Binder side chains at the surface of an HPt domain

The site on this HPt domain-containing protein from Eubacteriales poses a problem of mixed chemistry. Its helices display leucines, valines and small residues among histidines, asparagines and charged groups, so a binder must cover nonpolar surface without stranding polar atoms away from water or a partner. The binder here is a helical minibinder of 86 residues.

Target sequence: MTLQELYYEIGGDYEQAMRVLRMEKLVDKHIRKMRTNLVVEELIDAGDRIEPSKIFETAHAMKGVCANLGLVGLAGMASELAEEFRPGNRRRLSDEEVKTRIAKIDEAYKRTSDRIRRYEEG

Starting binder sequence: SLEEAHRRLLRRLVDLFYQFGSRNLPEEDQNRLYFVYGVLYNAGPRALADFVLEKVGRLEEAAARGDVEEFRRVLRELFQEVIEEF

In silico complex, binder last:
């Protein structure tokens, strides 16, 4: 499986990743690091506990990483949570709605991580 | 402790985005700032490298002066070093 084929399978924007990182070896390195991304794991944990400032910080970090790597779906989900918990914004989601969104991020991240694992193996 | 210093570094980056980046940077550079944040978050105390601390200080100086062009230049240098080193 090539890097471009991985991007097709995960619905990512390969051209965006190449535009930002400029080298396929850097895109390859950082997409592989997504499998063990502590920011995503900590966003999931903060969301399950409803820790607003931690959700904001980790969601923004996740948005930045995913946007630059062309992981547009994950970036969008992270962006929505970042806006919800941005200091100064009124909270519009219930705790239950936040946890539902966190579960969707968790599911999407695990699917993407599994595809990356297969890419690394082959 | 090293963990406290790491958390303080991460807070400095969040403050830069909140106080300066979100109002003054195009979306592309905002995403770079948060990518740097995410990578340095994952690095733990290794993020406290001299080049990181130097560049974050220069970002803070540029922000204090309202110097958007200098901020963007230093941020792009930091971004490149971070994606290569970590």
């Amino acid at each position: 499986m090539t890097l471009q084929e991985l991007y097709y399978e995960i619905g990512g924007d390969y051209e965006q990743a190449m535009r930002v990182l400029r080298m396929e070896k850097l895109v390859d390195k950082h997409i592989r690091k997504m499998r063990t991304n502590l920011v995503v794991e900590e966003l999931i944990d903060a969301g399950d506990r409803i820790e607003p400032s931690k959700i904001f910080e980790t969601a923004h970090a996740m948005k930045g990483v995913c946007a630059n790597l062309g992981l547009v779906g994950l970036a969008g989900m992270a962006s929505e949570l970042a806006e919800e918990f941005r200091p100064g914004n009124r909270r519009r989601l219930s705790d239950e709605e936040v946890k539902t969104r966190i579960a969707k991020i968790d599911e999407a991240y695990k699917r993407t991580s599994d595809r990356i694992r297969r890419y690394e193996e082959g | 402790s090293l963990e406290e210093a790491h958390r303080r570094l991460l807070r400095r980056l969040v403050d830069l985005f909140y106080q300066f980046g979100s109002r003054n940077l195009p979306e592309e550079d905002q995403n770079r700032l948060y990518f740097v944040y995410g990578v340095l978050y994952n690095a733990g105390p290794r993020a406290l490298a001299d080049f990181v601390l130097e560049k974050v200080g220069r970002l803070e100086e540029a922000a204090a002066r309202g110097d958007v062009e200098e901020f963007r230049r230093v941020l792009r240098e930091l971004f490149q070093e971070v994606i290569e080193e970590f």

All structures and effects on binding come from a computational model and its rating of the interface, and none is measured. Each round applies one or more edits to the incumbent, the best design so far, and compares the variant with it. Edits carry forward only when the variant ranks better.

1. Q: What does R32→W do in the binder's helix 2? A: The variant ranks about the same, so the starting design remains the incumbent. Arginine only grazes target N68, and tryptophan only grazes target V20 and N68. The position seems too peripheral for a large ring to add much.

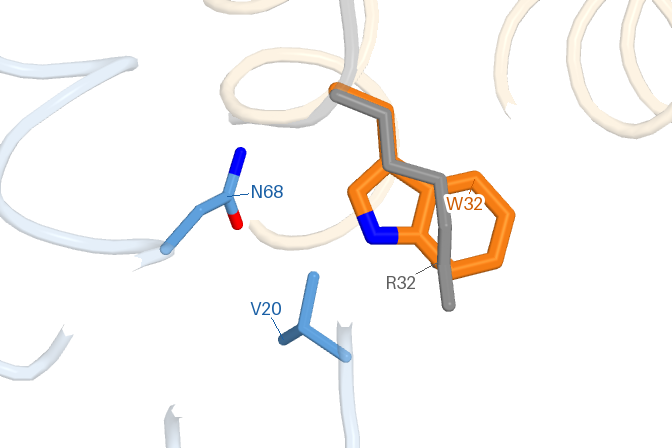
R32→W near target V20 and N68, with the old side chain gray, the new one orange and target residues blue. In every panel, a dashed line is a polar contact in that particular model; a bond that most other predictions lack is treated as absent in the text.

2. Q: How does E84→Q, which removes a negative charge from helix 4, compare? A: Predicted binding is essentially unchanged. Both versions make a backbone hydrogen bond with target K29. Although that lysine is close, the glutamate's charge appears to contribute little.

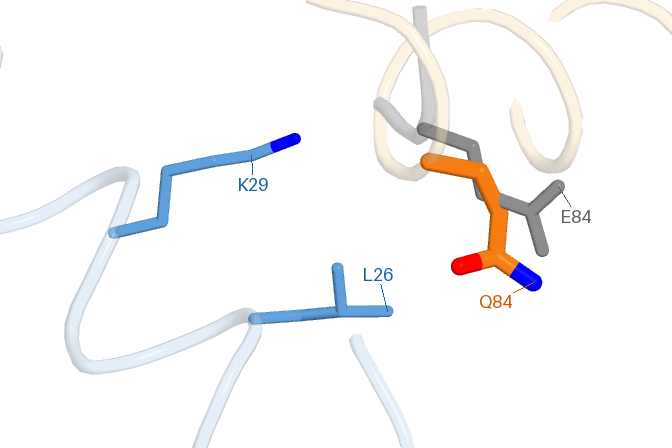
E84→Q with target L26 and K29.

3. Q: What follows from R32→Y in helix 2? A: It ranks level with the incumbent. Tyrosine settles against target V20, replacing arginine's glancing contact with target N68. A new nonpolar contact does not necessarily change the ranking.

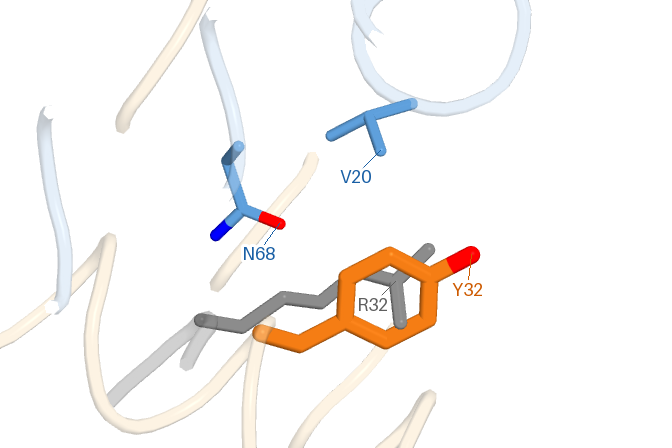
R32→Y beside target V20 and N68.

4. Q: How does the design fare with Y37→A in helix 2? A: It ranks worse, and tyrosine stays. The ring lies against target E57 and A61, whereas alanine makes no lasting contact. Nearby, binder F35 shifts from target G64 to L69, and binder N42 loses its hydrogen bond to target N37. A methyl group is probably too short to cover this stretch of helix.

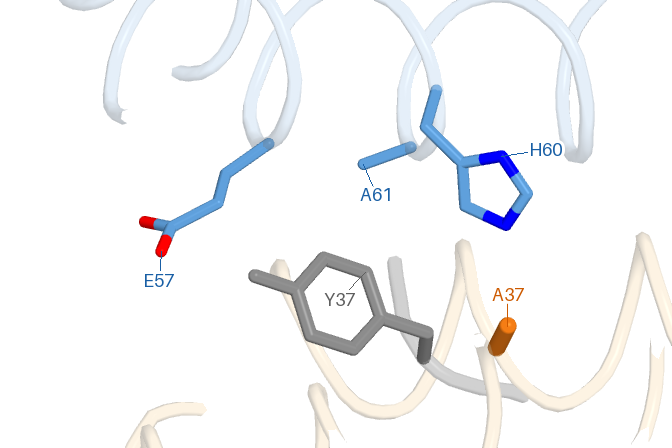
Y37→A with target E57, H60 and A61.

5. Q: What is the effect of V14→T in helix 1? A: Expected affinity hardly moves. Valine brushes target E57, while the similarly sized but more polar threonine has no stable contact. The salt bridge from binder R11 to target E57 also disappears, which suggests that this charge pair matters little here.

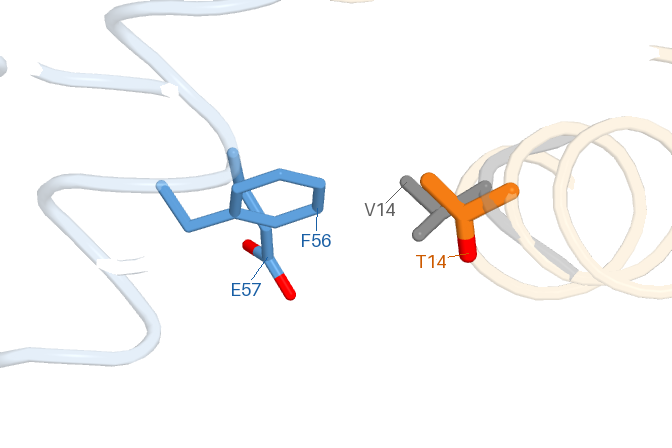
V14→T near target F56 and E57.

6. Q: Where does Y34→W in helix 2 rank? A: It ranks better and becomes the incumbent. Tyrosine rests on target H60 alone, while tryptophan spreads across target E57, H60 and A61 and hydrogen-bonds to the histidine. Binder F17 also gains contact with target F56, and binder N31 with target G64, although binder N42 loses its hydrogen bond to target N37. The indole probably suits this patch because it combines a broad face with an NH donor.

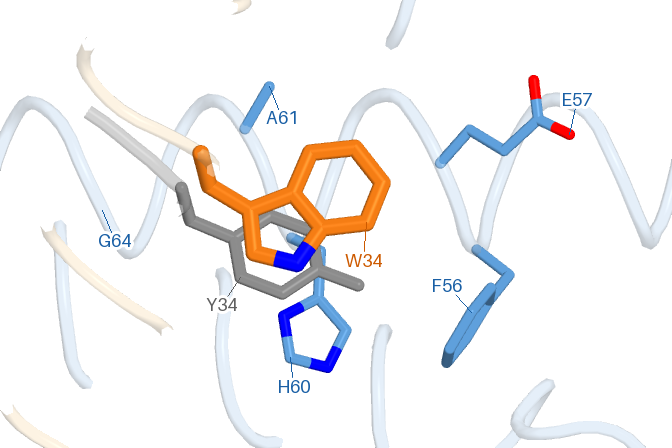
Y34→W among target F56, E57, H60, A61 and G64.

7. Q: What comes of N42→Q/E84→I, in helices 2 and 4? A: The variant is predicted to bind more tightly, and both edits carry forward. Asparagine touches target L38 and hydrogen-bonds to its backbone. The longer glutamine keeps those interactions and also reaches the backbone of target T36. Isoleucine retains the backbone hydrogen bond with target K29 but loses glutamate's contact with target L26. The amide's extra reach is a plausible cause, but neither edit is tested alone.

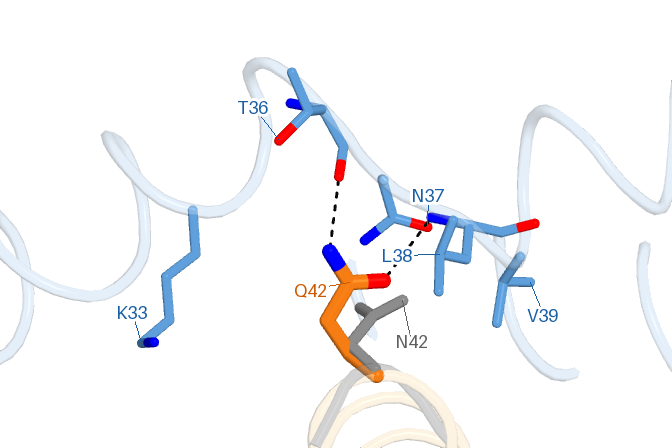
N42→Q with target K33, T36, N37, L38 and V39.

8. Q: How does I83→A in helix 4 affect the design? A: The ranking is about the same, and isoleucine stays. Alanine gives up side-chain contact with target L21, L26 and H30 but preserves the backbone hydrogen bonds with target K29 and H30. Meanwhile, binder V39 meets target H30 and binder F79 meets target L21, so neighbours may compensate for the missing bulk.

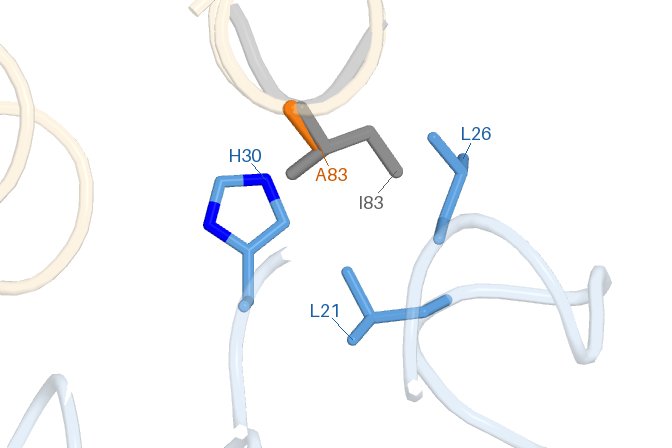
I83→A beside target L21, L26 and H30.

9. Q: What happens with F35→G, which removes a side chain from helix 2? A: Predicted affinity stays much as it was, and the incumbent stands. Phenylalanine covers target H30, G64, V65 and N68, while glycine merely skims V65 and N68. The contacts do not explain why so much packing can go at no evident cost.

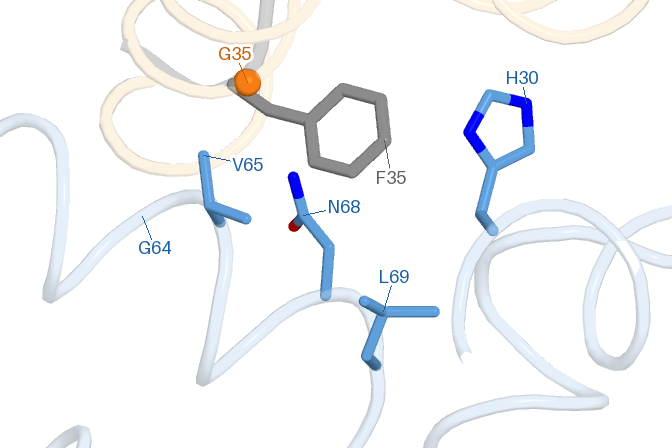
F35→G with target H30, G64, V65, N68 and L69.

10. Q: How does Y37→K/I84→W, in helices 2 and 4, compare? A: The pair is expected to reduce affinity and is dropped. Lysine loses tyrosine's contact with target A61 and finds no steady replacement. Tryptophan adds contact with target M23, K25 and L26 while keeping the backbone bond with K29. Among other shifts, binder Q42 loses its hydrogen bond to the backbone of target L38. Removing the tyrosine ring may be responsible, as in round 4, but the two effects cannot be separated.

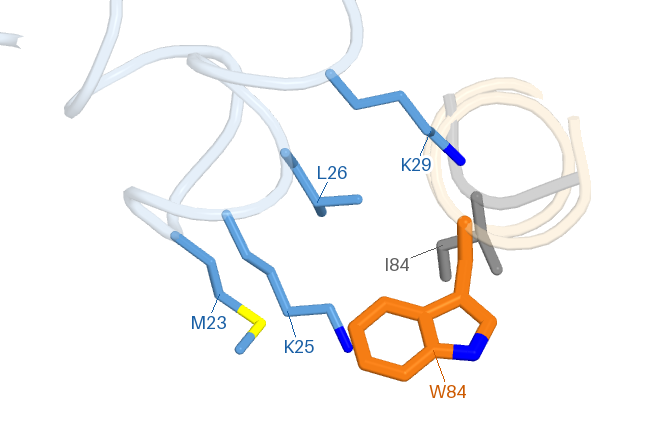
I84→W with target M23, K25, L26 and K29.

11. Q: What does Y41→K do in helix 2? A: It roughly ties with the incumbent and is not kept. Tyrosine contacts target L38, V39 and E42 and hydrogen-bonds to the glutamate. Lysine still lies along target L38 and E42 and forms a salt bridge with the latter, while binder W34 loses contact with target E57. Lysine's carbon chain and charged tip seem able to stand in for the ring and hydroxyl.

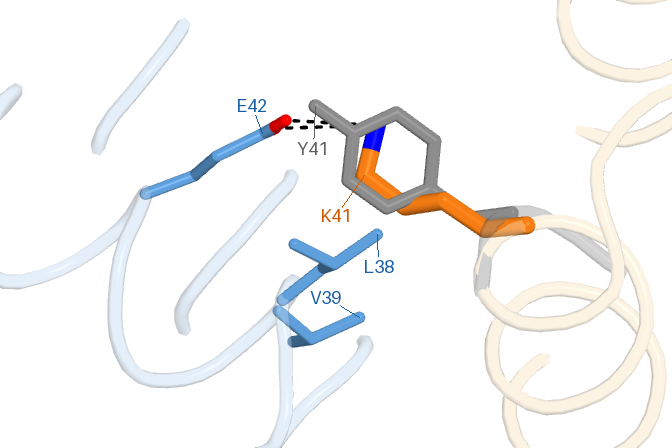
Y41→K beside target L38, V39 and E42.

12. Q: Where does W34→T in helix 2 rank? A: It ranks far worse, so tryptophan stays. Threonine still touches target H60 but loses the hydrogen bond to it and the contacts with target E57 and A61. Helix 1 is affected too: binder V14 and F17 lose contact with target E57 and F56, respectively, and binder Y18 loses its hydrogen bond to target E57. The indole thus appears to help seat the neighbouring helix as well as its own.

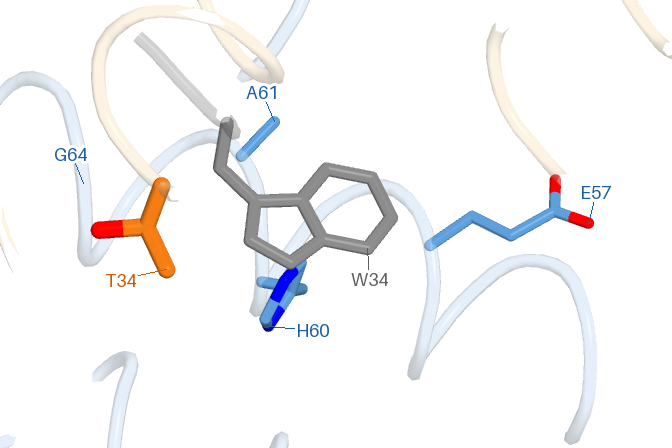
W34→T with target E57, H60, A61 and G64.

13. Q: What follows from F17→L in helix 1? A: The variant is predicted to bind more weakly and is set aside. Phenylalanine nestles against target F56 and H60, but leucine holds neither. Binder Y41 also loses its hydrogen bond to target E42. Hydrophobicity alone seems insufficient here, where a ring's reach and flat face may better match the target's aromatic groups.

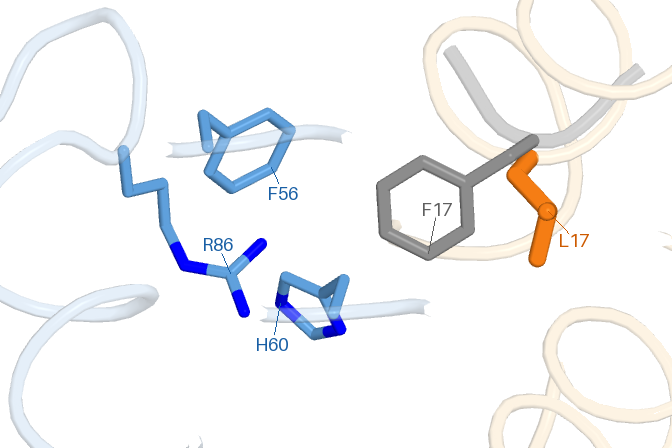
F17→L near target F56, H60 and R86.

14. Q: How does the design fare with I83→Q in helix 4? A: It is inferior by the score, and the incumbent holds. Glutamine keeps isoleucine's contacts with target L21, L26 and H30, along with the backbone hydrogen bonds. Elsewhere, hydrogen bonds from binder Y18 to target E57 and from binder N31 to target N68 vanish, as does contact between binder F35 and target G64. Since alanine is tolerated here, the penalty may come from pressing a polar amide against leucines.

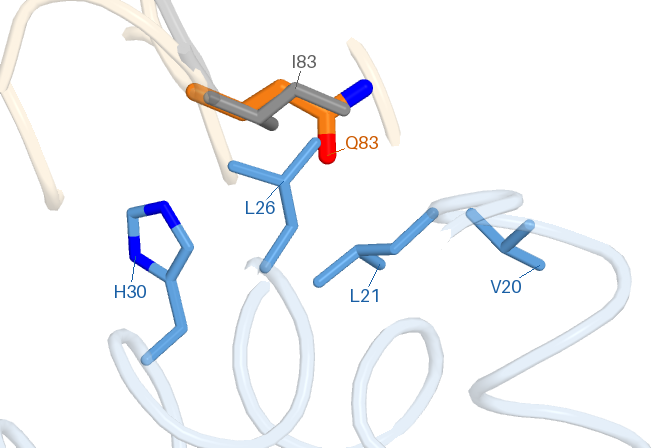
I83→Q among target V20, L21, L26 and H30.

15. Q: What is the result of F17→L/I84→Y, in helices 1 and 4? A: The pair ranks worse, and neither edit is kept. Leucine again loses contact with target F56 and H60, while tyrosine simply preserves the backbone hydrogen bond with target K29. Round 13 shows that F17→L alone lowers the ranking, and the tyrosine does not rescue it.

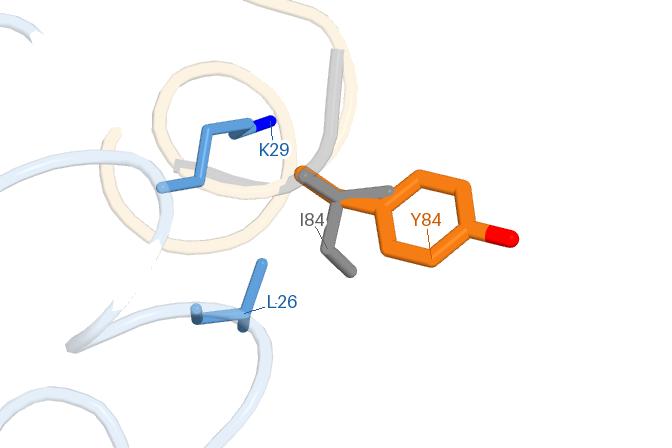
I84→Y with target L26 and K29.

16. Q: How does R32→Q/Q80→S, in helices 2 and 4, compare? A: Modelled binding is about equal, so the incumbent remains. Binder Q32 grazes target N68 just as arginine does. Binder S80 turns a faint contact with target R22 into a hydrogen bond. That bond may gain little because water can satisfy the same groups.

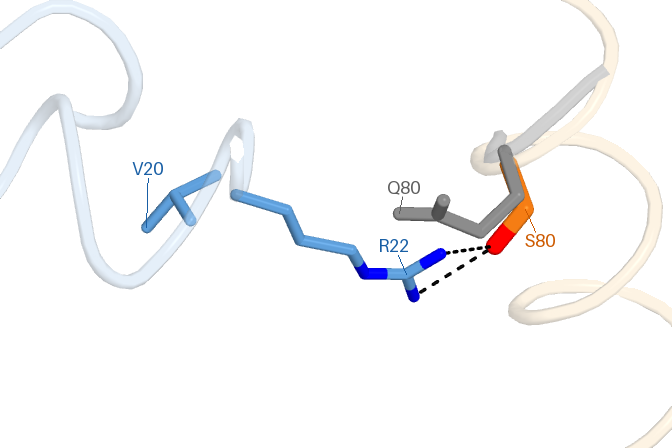
Q80→S near target V20 and R22.

17. Q: What does F79→H do in helix 4? A: It is expected to enhance affinity, and the variant becomes the incumbent. Phenylalanine leans on target V20 and N68, whereas histidine hydrogen-bonds to N68. Binder V39 gains contact with target H30, while binder N31 loses its backbone hydrogen bond with target N68 and binder F35 leaves target G64. A polar ring plausibly suits the asparagine's amide better than a purely nonpolar one.

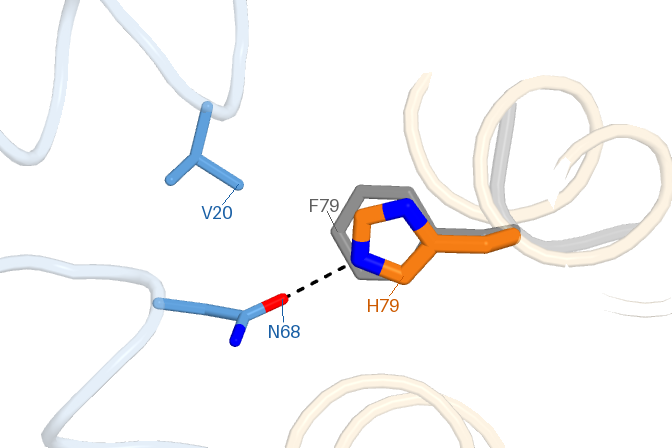
F79→H beside target V20 and N68.

18. Q: What is the effect of Y41→H in helix 2? A: The variant ranks about the same, and tyrosine stays. Histidine keeps the contacts with target L38 and E42 and the hydrogen bond to E42, but no longer reaches target V39. Binder F35 gains contact with target L69. As with lysine, covering the leucine and partnering the glutamate appears sufficient.

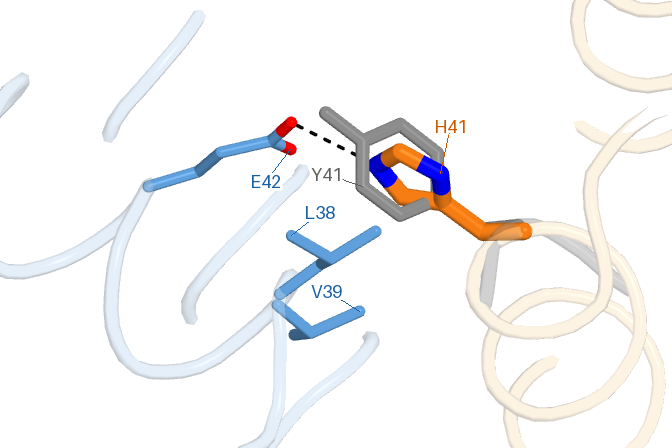
Y41→H with target L38, V39 and E42.

The best design in the series carries Y34→W/N42→Q/F79→H/E84→I. It ranks far better than the start, and its interface is predicted with confidence.

Final binder sequence: SLEEAHRRLLRRLVDLFYQFGSRNLPEEDQNRLWFVYGVLYQAGPRALADFVLEKVGRLEEAAARGDVEEFRRVLRELHQEVIIEF

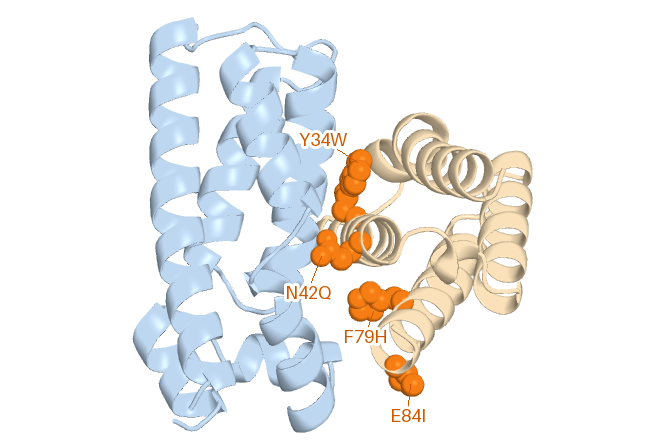
The whole final complex, with the target pale blue, the binder pale orange and side chains that differ from the start as orange spheres.

The predictions favor aromatic coverage of the target helix bearing F56, E57, H60 and A61. Binder W34 matters most, offering a broad ring and a hydrogen bond to target H60: tyrosine there ranks lower, and threonine far lower. Binder F17 and Y37 extend that coverage, and the variants lacking either ring all rank worse.

Around this patch, the predictions favor well-placed polar groups. Histidine at binder position 79 partners target N68. Glutamine at binder position 42 reaches the backbone of target T36 and L38, though its benefit is seen only together with binder I84. Binder position 41 accepts tyrosine, lysine or histidine, each of which touches target L38 and pairs with target E42. Binder position 83 accepts nonpolar isoleucine or alanine beside the target's leucines.

By these predictions, the edits to avoid are replacing the rings at binder positions 17, 34 and 37 with nonaromatic side chains and placing a polar amide at 83. Larger rings at binder position 32 bring no gain, and removing the ring at 35 brings no clear loss, so the extent of a residue's contact is an unreliable guide to its predicted importance.